# A helical minibinder against a Sulfurimonas DUF2018 family protein

The surface covered by the binder was largely helical, with aromatic and aliphatic side chains lying among charged ones, and it took in part of an acidic loop. It belonged to a DUF2018 family protein from Sulfurimonas.

Target sequence: MAKFEALLEDEDNIFGGTPKSKYWDFHNQVSKDLAEDEFDNIVEKIAVMEAILAESNGIENIDNMIRTYVLENSAEVEHMKKNVYMELASSLLERVND

Starting binder, 86 residues: MSEKLRELRMLMEQAQINIQKVKEDIRKNGRNEELKRVLFAFVDLAFALLRAIRAGDVGKVEEFRERLRVVREQYEAVRRRLRAAQ

Predicted structure:
């Protein structure tokens, strides 16, 4: 069976869903406390990233920088989001016990 | 029943070990799309195994074993390509 080739040919249909839909399925499988802890880690990363960007660009400019980037690079951002969902799914699993 | 449940737990452990190996490879090789897809395949398998273990659903042990073998084979193919590219 050429399952490896199928895995490489259809990124959006990998595993019978999208990275986003699979992440939320996984999120619903874990305990509330675990999901909340993982979300707090995301919040921390965002806060740190914003602080770093603010040092070079001014805090008041960051939201507009983000909006502009998304508008000008929409397809690229969608691809980036898929990758982030895949990374978040992996992080969520790390915290799971049997 | 408990023998097959123990086998599901063993497959889960193997999936988690491979997840850690893939994460290490991603750290060393940077943003690599093939490694990320392999990582997600192992993660998806791990969550499916977790659901089966929690439900005591041991009827799919052979399916999970084969799925683990396939994903591990995909991983080794990606590793071979990475070594060839250096």
């Amino acid at each position: 069976m050429a399952k490896f080739e199928a895995l490489l040919e259809d990124e959006d249909n990998i595993f019978g869903g999208t990275p986003k839909s699979k992440y939320w399925d996984f999120h619903n499988q874990v305990s509330k406390d675990l999901a909340e802890d993982e979300f707090d880690n995301i919040v921390e990363k965002i806060a740190v990233m914003e602080a770093i960007l603010a040092e070079s660009n001014g805090i008041e400019n960051i939201d507009n920088m983000i909006r502009t980037y998304v508008l000008e690079n929409s397809a690229e951002v969608e691809h980036m989001k898929k990758n982030v969902y895949m990374e978040l799914a992996s992080s969520l699993l790390e915290r799971v016990n049997d | 029943m408990s023998e097959k449940l123990r086998e599901l737990r063993m497959l889960m452990e193997q999936a988690q070990i491979n997840i850690q190996k893939v994460k290490e490879d991603i750290r060393k090789n940077g943003r690599n799309e093939e490694l990320k897809r392999v990582l997600f395949a192992f993660v998806d398998l791990a969550f499916a195994l977790l659901r089966a273990i929690r439900a005591g659903d041991v009827g799919k042990v052979e399916e999970f074993r084969e799925r683990l073998r396939v994903v591990r084979e995909q991983y080794e193919a990606v590793r071979r390509r990475l070594r060839a590219a250096q």

All structures and binding effects here were model predictions, and experiments might show otherwise. Each variant was built on and compared with the reference, the best design up to that point.

## p.Glu33Gln

Binder Glu33, in helix 2, hydrogen-bonded to target His79 and Asn83 but lay near the like-charged target Glu11. The substitution left predicted affinity essentially unaltered and was not kept. Gln33 hydrogen-bonded to all three, so relieving the repulsion apparently mattered little.

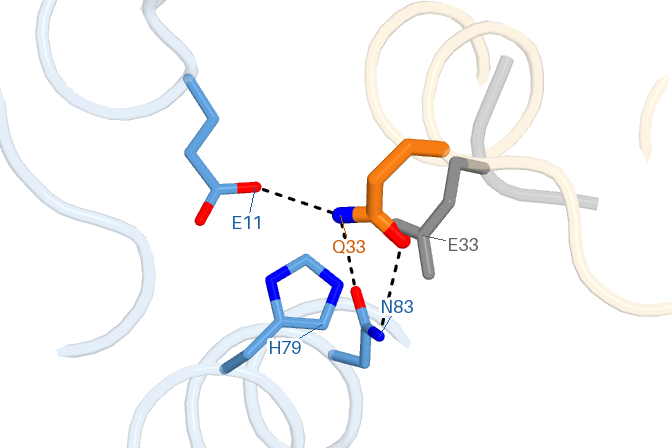
The p.Glu33Gln site with target Glu11, His79 and Asn83, showing the old side chain in gray, the new in orange and target residues in blue. Only one of the repeated predictions is pictured each time, with dashes for its possible hydrogen bonds; the text follows the consensus of the predictions, so the two can differ.

## p.Arg37Gln

Binder Arg37, in helix 2, rested against target Leu8. The variant was predicted to bind about as well, and the reference stood. Gln37 kept that contact and hydrogen-bonded to target Glu11, but the pose shifted, and gains and losses elsewhere may have cancelled.

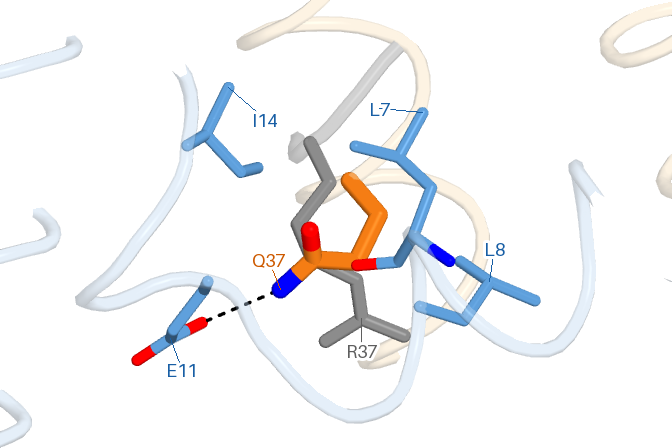
The p.Arg37Gln site with target Leu7, Leu8, Glu11 and Ile14.

## p.Gln74Leu

Binder Gln74, in helix 3, only grazed target Phe4. Predicted affinity improved after the substitution, making this the new reference. Leu74 nestled against target Phe4, Leu7 and Leu8, a nonpolar patch that probably suited a hydrocarbon side chain better than an amide.

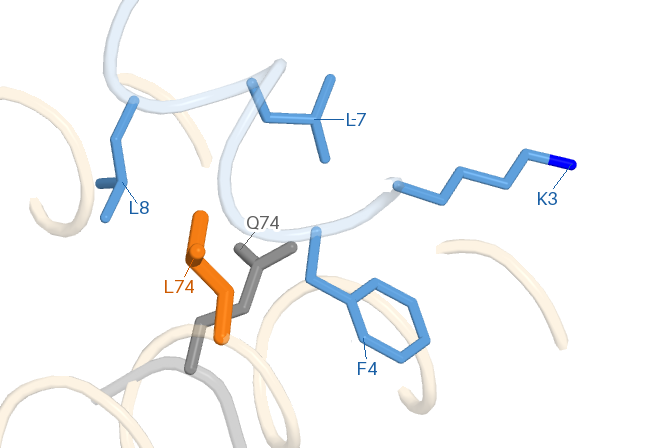
The p.Gln74Leu site with target Lys3, Phe4, Leu7 and Leu8.

## p.Arg51Gln, p.Val70Arg and p.Leu74Glu

Binder Arg51 brushed target Gln29, while binder Val70 and Leu74 both met target Phe4. The variant was a weaker predicted binder and was discarded. The pose moved, Gln51 and Arg70 found no stable partner, and Glu74 merely skimmed target Met1 and Phe4. Placing charges against the nonpolar patch was a plausible cause, although no substitution was isolated.

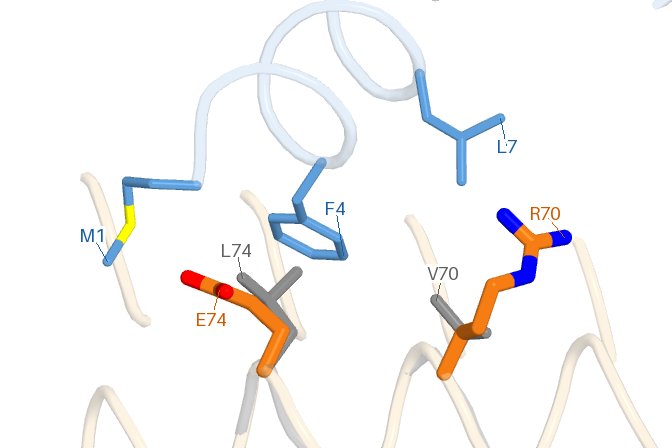
The p.Leu74Glu and p.Val70Arg sites with target Met1, Phe4 and Leu7, the old binder laid onto the new pose.

## p.Asp44Asn and p.Val70Ile

Binder Asp44, in helix 2, formed a salt bridge with target Lys22 and lay against target Phe15 and Phe26; binder Val70 touched target Phe4. Computed binding decreased, and neither substitution was kept. In a shifted pose, Ile70 also reached target Leu7, but Asn44 only grazed target Lys22 and Met86. The lost salt bridge may have been costly in this setting.

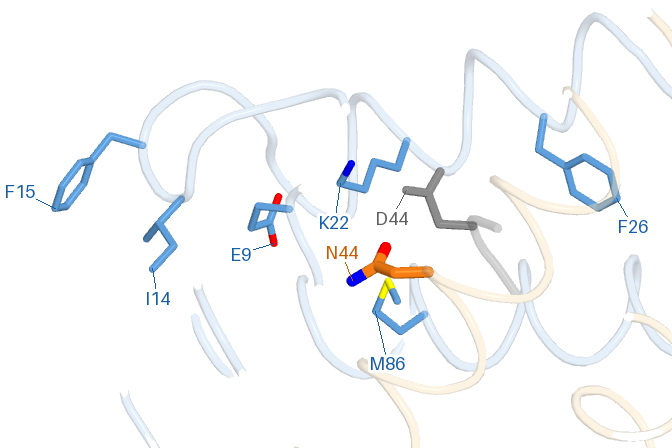
The p.Asp44Asn site with target Glu9, Ile14, Phe15, Lys22, Phe26 and Met86.

## p.Glu34Phe and p.Phe40Ile

Binder Glu34 touched target Leu8, and binder Phe40 sat among target Ile14, Pro19, Lys22, Phe26, Met86 and Ala89. The predicted result was far worse, and the pair was dropped. The binder could not be placed reliably. Isoleucine may have underfilled the aromatic ring's site, though Phe34 could also have interfered.

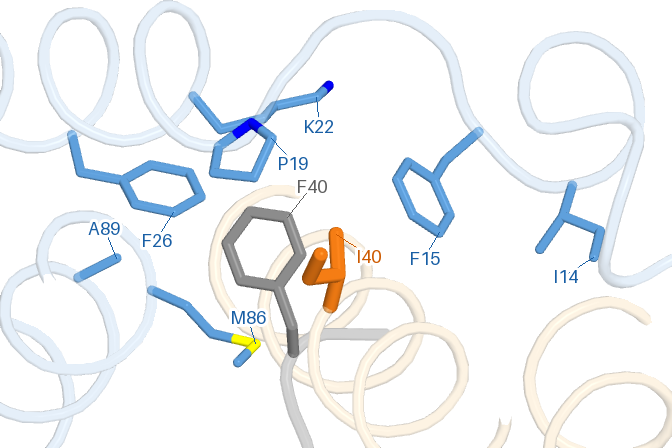
The p.Phe40Ile site with target Ile14, Phe15, Pro19, Lys22, Phe26, Met86 and Ala89.

## p.Glu34Met and p.Ala41Glu

Binder Glu34 and Ala41, both in helix 2, contacted target Leu8 and Phe15, respectively. The changes had little effect on predicted affinity and were not retained. Met34 preserved its contact, while Glu41 lay loosely by target Ile14 and Phe15, suggesting some tolerance at both positions.

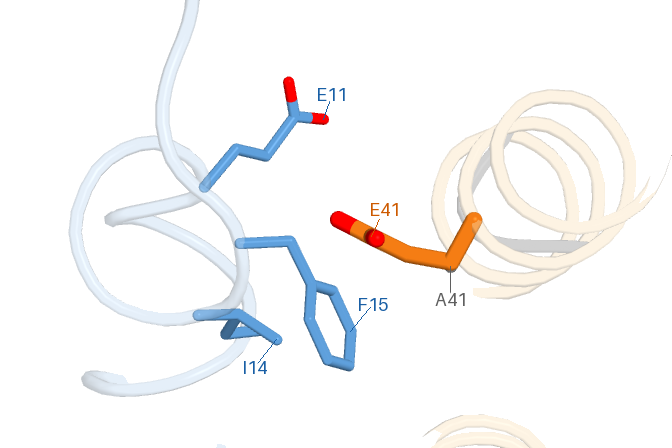
The p.Ala41Glu site with target Glu11, Ile14 and Phe15.

## p.Val43Ser, p.Arg51Ala and p.Arg67Glu

Binder Val43 fitted against target Ala89, Ser90 and Leu93, binder Arg51 brushed target Gln29, and binder Arg67 lay on target Phe15. The variant was predicted to bind far worse and was rejected. No dependable binding arrangement emerged. Serine may have weakened nonpolar packing, and Glu67 may have been repelled by the target's acidic loop, but their effects could not be separated.

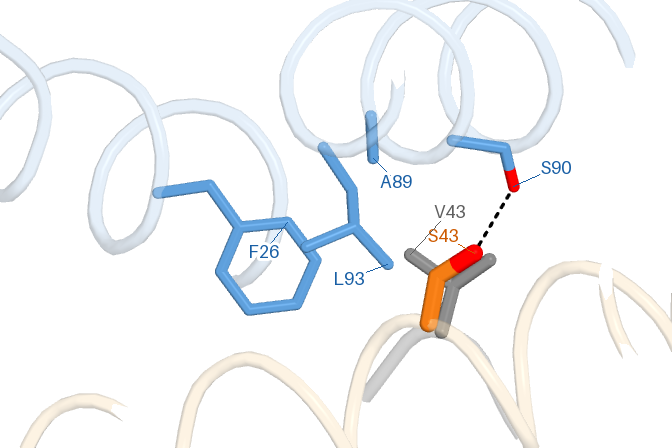
The p.Val43Ser site with target Phe26, Ala89, Ser90 and Leu93.

## p.Arg9Lys

Binder Arg9, in helix 1, had no lasting contact with the target. Predicted affinity was about the same afterward, and the reference stayed. Lys9 likewise found no partner, as expected of a conservative exchange outside the interface.

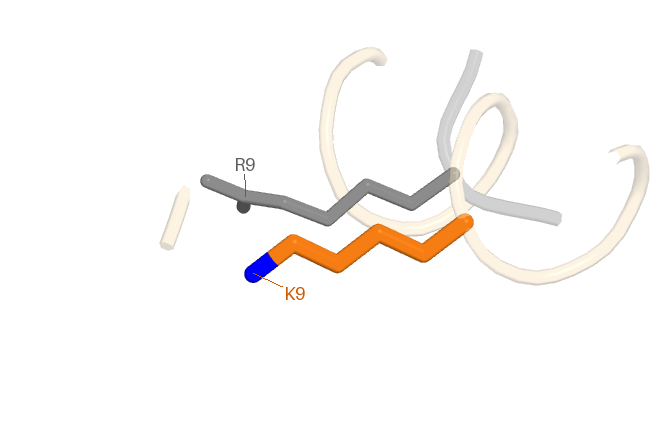
The p.Arg9Lys site, with no target residue close enough to be drawn.

## p.Met12Phe and p.Lys36Met

Binder Met12, in helix 1, skimmed target Leu93, and binder Lys36, in helix 2, formed a salt bridge with target Glu87. The variant was a stronger predicted binder and became the reference. Phe12 settled onto target Leu93, Met36 lay along target Asn83, Met86 and Glu87, and binder Arg31 took over the salt bridge. Together, the substitutions seemed to add packing without sacrificing charge pairing.

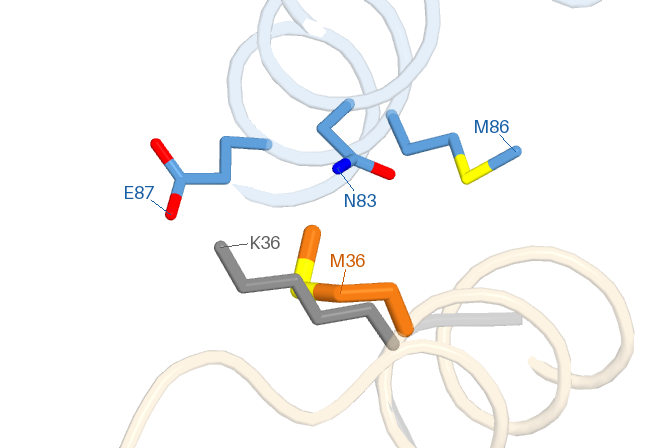
The p.Lys36Met site with target Asn83, Met86 and Glu87.

## p.Ile19Leu, p.Phe40Trp and p.Val70Ile

Binder Ile19 lightly touched target Ser90 and Leu93, binder Phe40 occupied its broad site, and binder Val70 now lacked a steady partner. Modelled binding declined, so the variant was set aside. Leu19 packed more closely and Ile70 reached target Phe4. Trp40 retained target Pro19, Lys22 and Met86 but lost Phe15, Phe26 and Ala89, which may have outweighed those gains here.

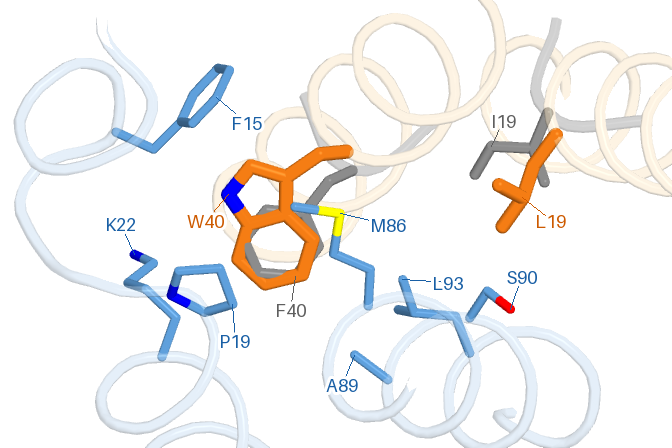
The p.Phe40Trp and p.Ile19Leu sites with target Phe15, Pro19, Lys22, Met86, Ala89, Ser90 and Leu93.

## p.Asn32Asp, p.Phe40Trp and p.Asp44Asn

Binder Asn32, in a loop, had no stable target contact; binder Phe40 and Asp44 both met target Phe15, Lys22 and Phe26. The prediction was, in a word, better, and all three substitutions were carried forward. Asp32 remained unengaged, Trp40 again made narrower contacts, and Asn44 lost the salt bridge, so local contacts did not explain the gain.

The pose shifted, however, letting binder Gln16 hydrogen-bond to the target backbone at Leu93 and Val96, and binder Gln20 meet target Glu94. Trp40 and Asn44 had each appeared in a losing variant, suggesting that their value depended on the surrounding sequence.

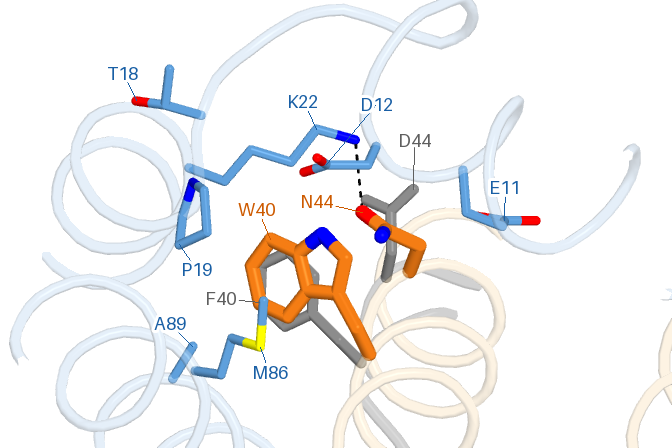
The p.Phe40Trp and p.Asp44Asn sites with target Glu11, Asp12, Thr18, Pro19, Lys22, Met86 and Ala89.

## p.Arg9His, p.Arg31His and p.Arg51Leu

Binder Arg9 grazed target Asp98, and binder Arg51 grazed target Asp25 and Gln29. Binder Arg31, in a loop, touched target Asn83 and paired with target Glu87, although it lay near target Lys45. The changes scarcely altered predicted affinity and were not adopted. His9 and Leu51 contributed little contact, while His31 hydrogen-bonded to target Glu87, perhaps compensating for the salt bridge.

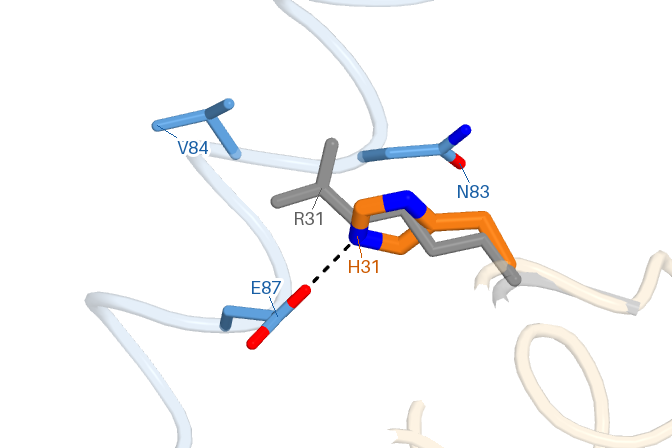
The p.Arg31His site with target Asn83, Val84 and Glu87.

## p.Arg37Glu

Binder Arg37 now formed a salt bridge with target Glu5 besides touching target Leu8. The variant was expected to bind about equally well, leaving the reference in place. Glu37 leaned on target Phe4, and new salt bridges from binder Lys60 and Arg67 to the target's acidic loop possibly offset the loss.

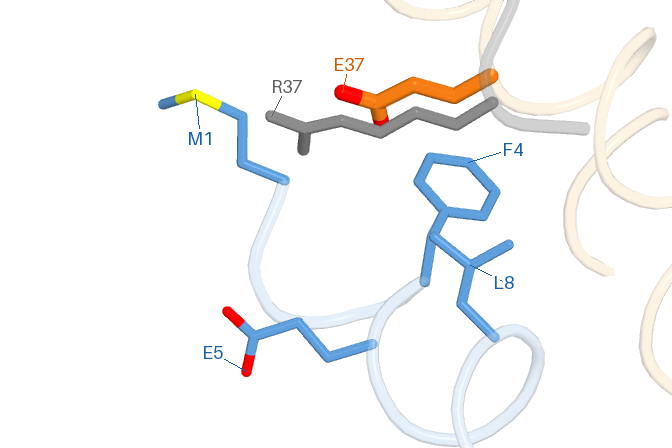
The p.Arg37Glu site with target Met1, Phe4, Glu5 and Leu8.

## p.Arg31Asp and p.Arg37Gln

Binder Arg31 and Arg37 paired with target Glu87 and Glu5, respectively. Predicted affinity was reduced, and the variant was abandoned. Asp31 only brushed target Asn83, while Gln37 turned to target Phe4. Because position 37 had tolerated replacement, including by glutamine in an earlier design, the likelier cause was an acid near target Glu87.

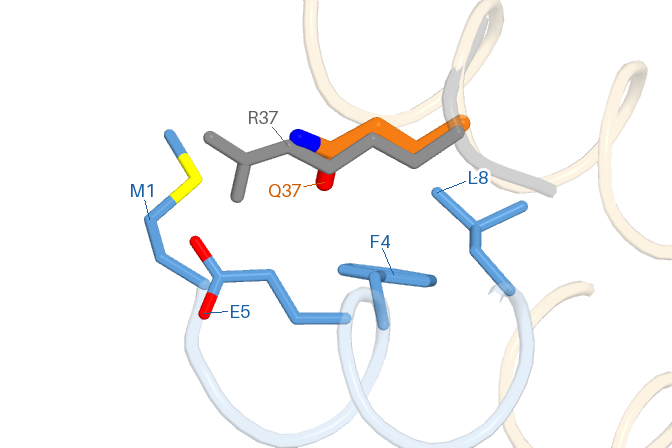
The p.Arg37Gln site with target Met1, Phe4, Glu5 and Leu8.

## p.Ala41Leu and p.Glu63Lys

Binder Ala41 now barely reached target Leu8 and Glu11, and binder Glu63, in helix 3, had no consistent partner. The variant was a stronger predicted binder and replaced the reference. Leu41 packed against target Phe15, Lys63 approached target Glu11 and Asp12, and binder Lys60 paired with target Asp12. Added nonpolar contact and better charge matching could each have helped.

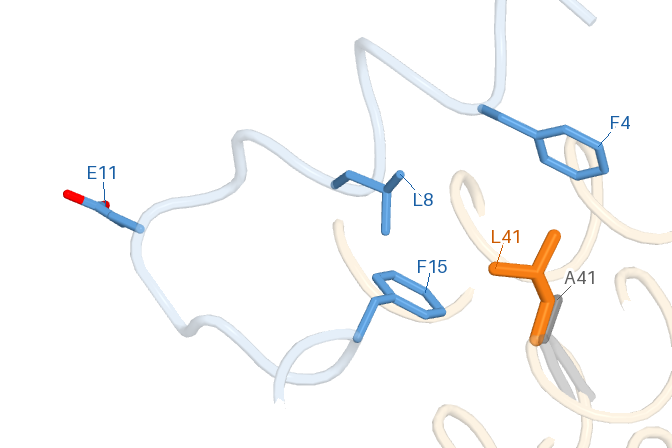
The p.Ala41Leu site with target Phe4, Leu8, Glu11 and Phe15.

## p.Gln14Lys and p.Gln20Ala

In helix 1, binder Gln14 made no steady target contact, while binder Gln20 rested on target Glu94. No appreciable change in binding was computed, and the reference was retained. Lys14 stayed unengaged and Ala20 barely reached target Glu94, suggesting that this packing was dispensable.

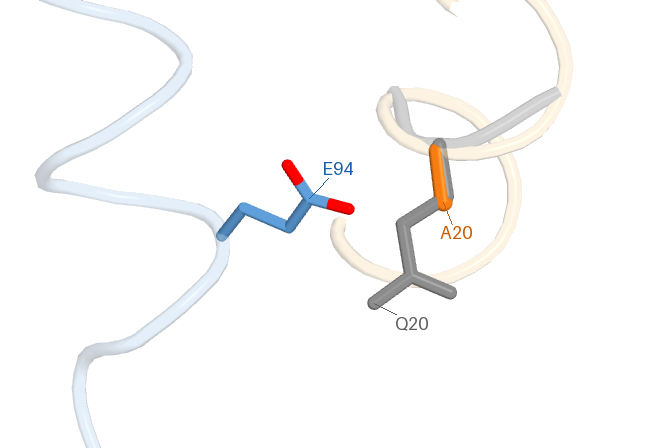
The p.Gln20Ala site with target Glu94.

## What the predictions favored

The best design carried p.Met12Phe, p.Asn32Asp, p.Lys36Met, p.Phe40Trp, p.Ala41Leu, p.Asp44Asn, p.Glu63Lys and p.Gln74Leu. Its predicted binding was far better than that of the starting binder, and its interface was modelled with confidence.

Final sequence: MSEKLRELRMLFEQAQINIQKVKEDIRKNGRDEELMRVLWLFVNLAFALLRAIRAGDVGKVEKFRERLRVVRELYEAVRRRLRAAQ

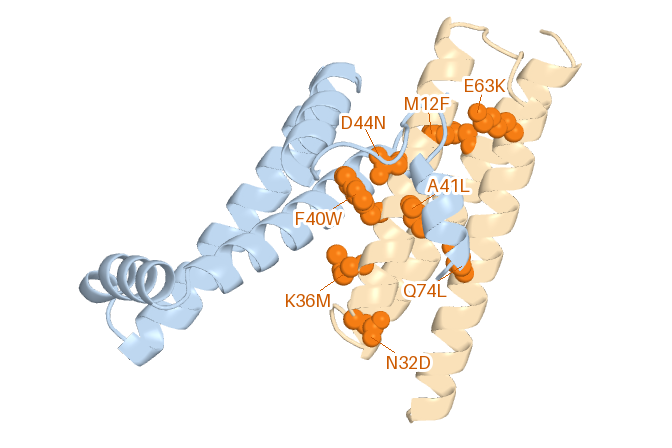
The final complex, with the target in pale blue, the binder in pale orange and side chains that differ from the start as orange spheres.

The predictions favored a nonpolar core on binder helix 2: Met36 against target Met86, an aromatic residue at 40 beside target Pro19 and Met86, Leu41 on target Phe15, and Val43 and Phe47 against target Phe26 and Leu93. Binder Phe12 extended this packing to target Val96. Binder Leu74, facing target Phe4, was the only improvement traced to a single substitution.

Around that core, the favored binder offered hydrogen bonds from Gln16 to the target backbone and from Asn44 to target Lys22. Its positive charges met target acids: Lys23 with Glu94, Arg31 with Glu87, Arg54 with Asp98, and Lys60 and Arg67 with the loop bearing Asp10 and Asp12.

Although tested only in combinations, the features to avoid in the binder appeared to be isoleucine at 40, serine at 43, charges at 70 and 74, and acids at 31 and 67. Trp40 and Asn44 were favored only together, in a design that also carried Asp32, and could not be assumed to help separately.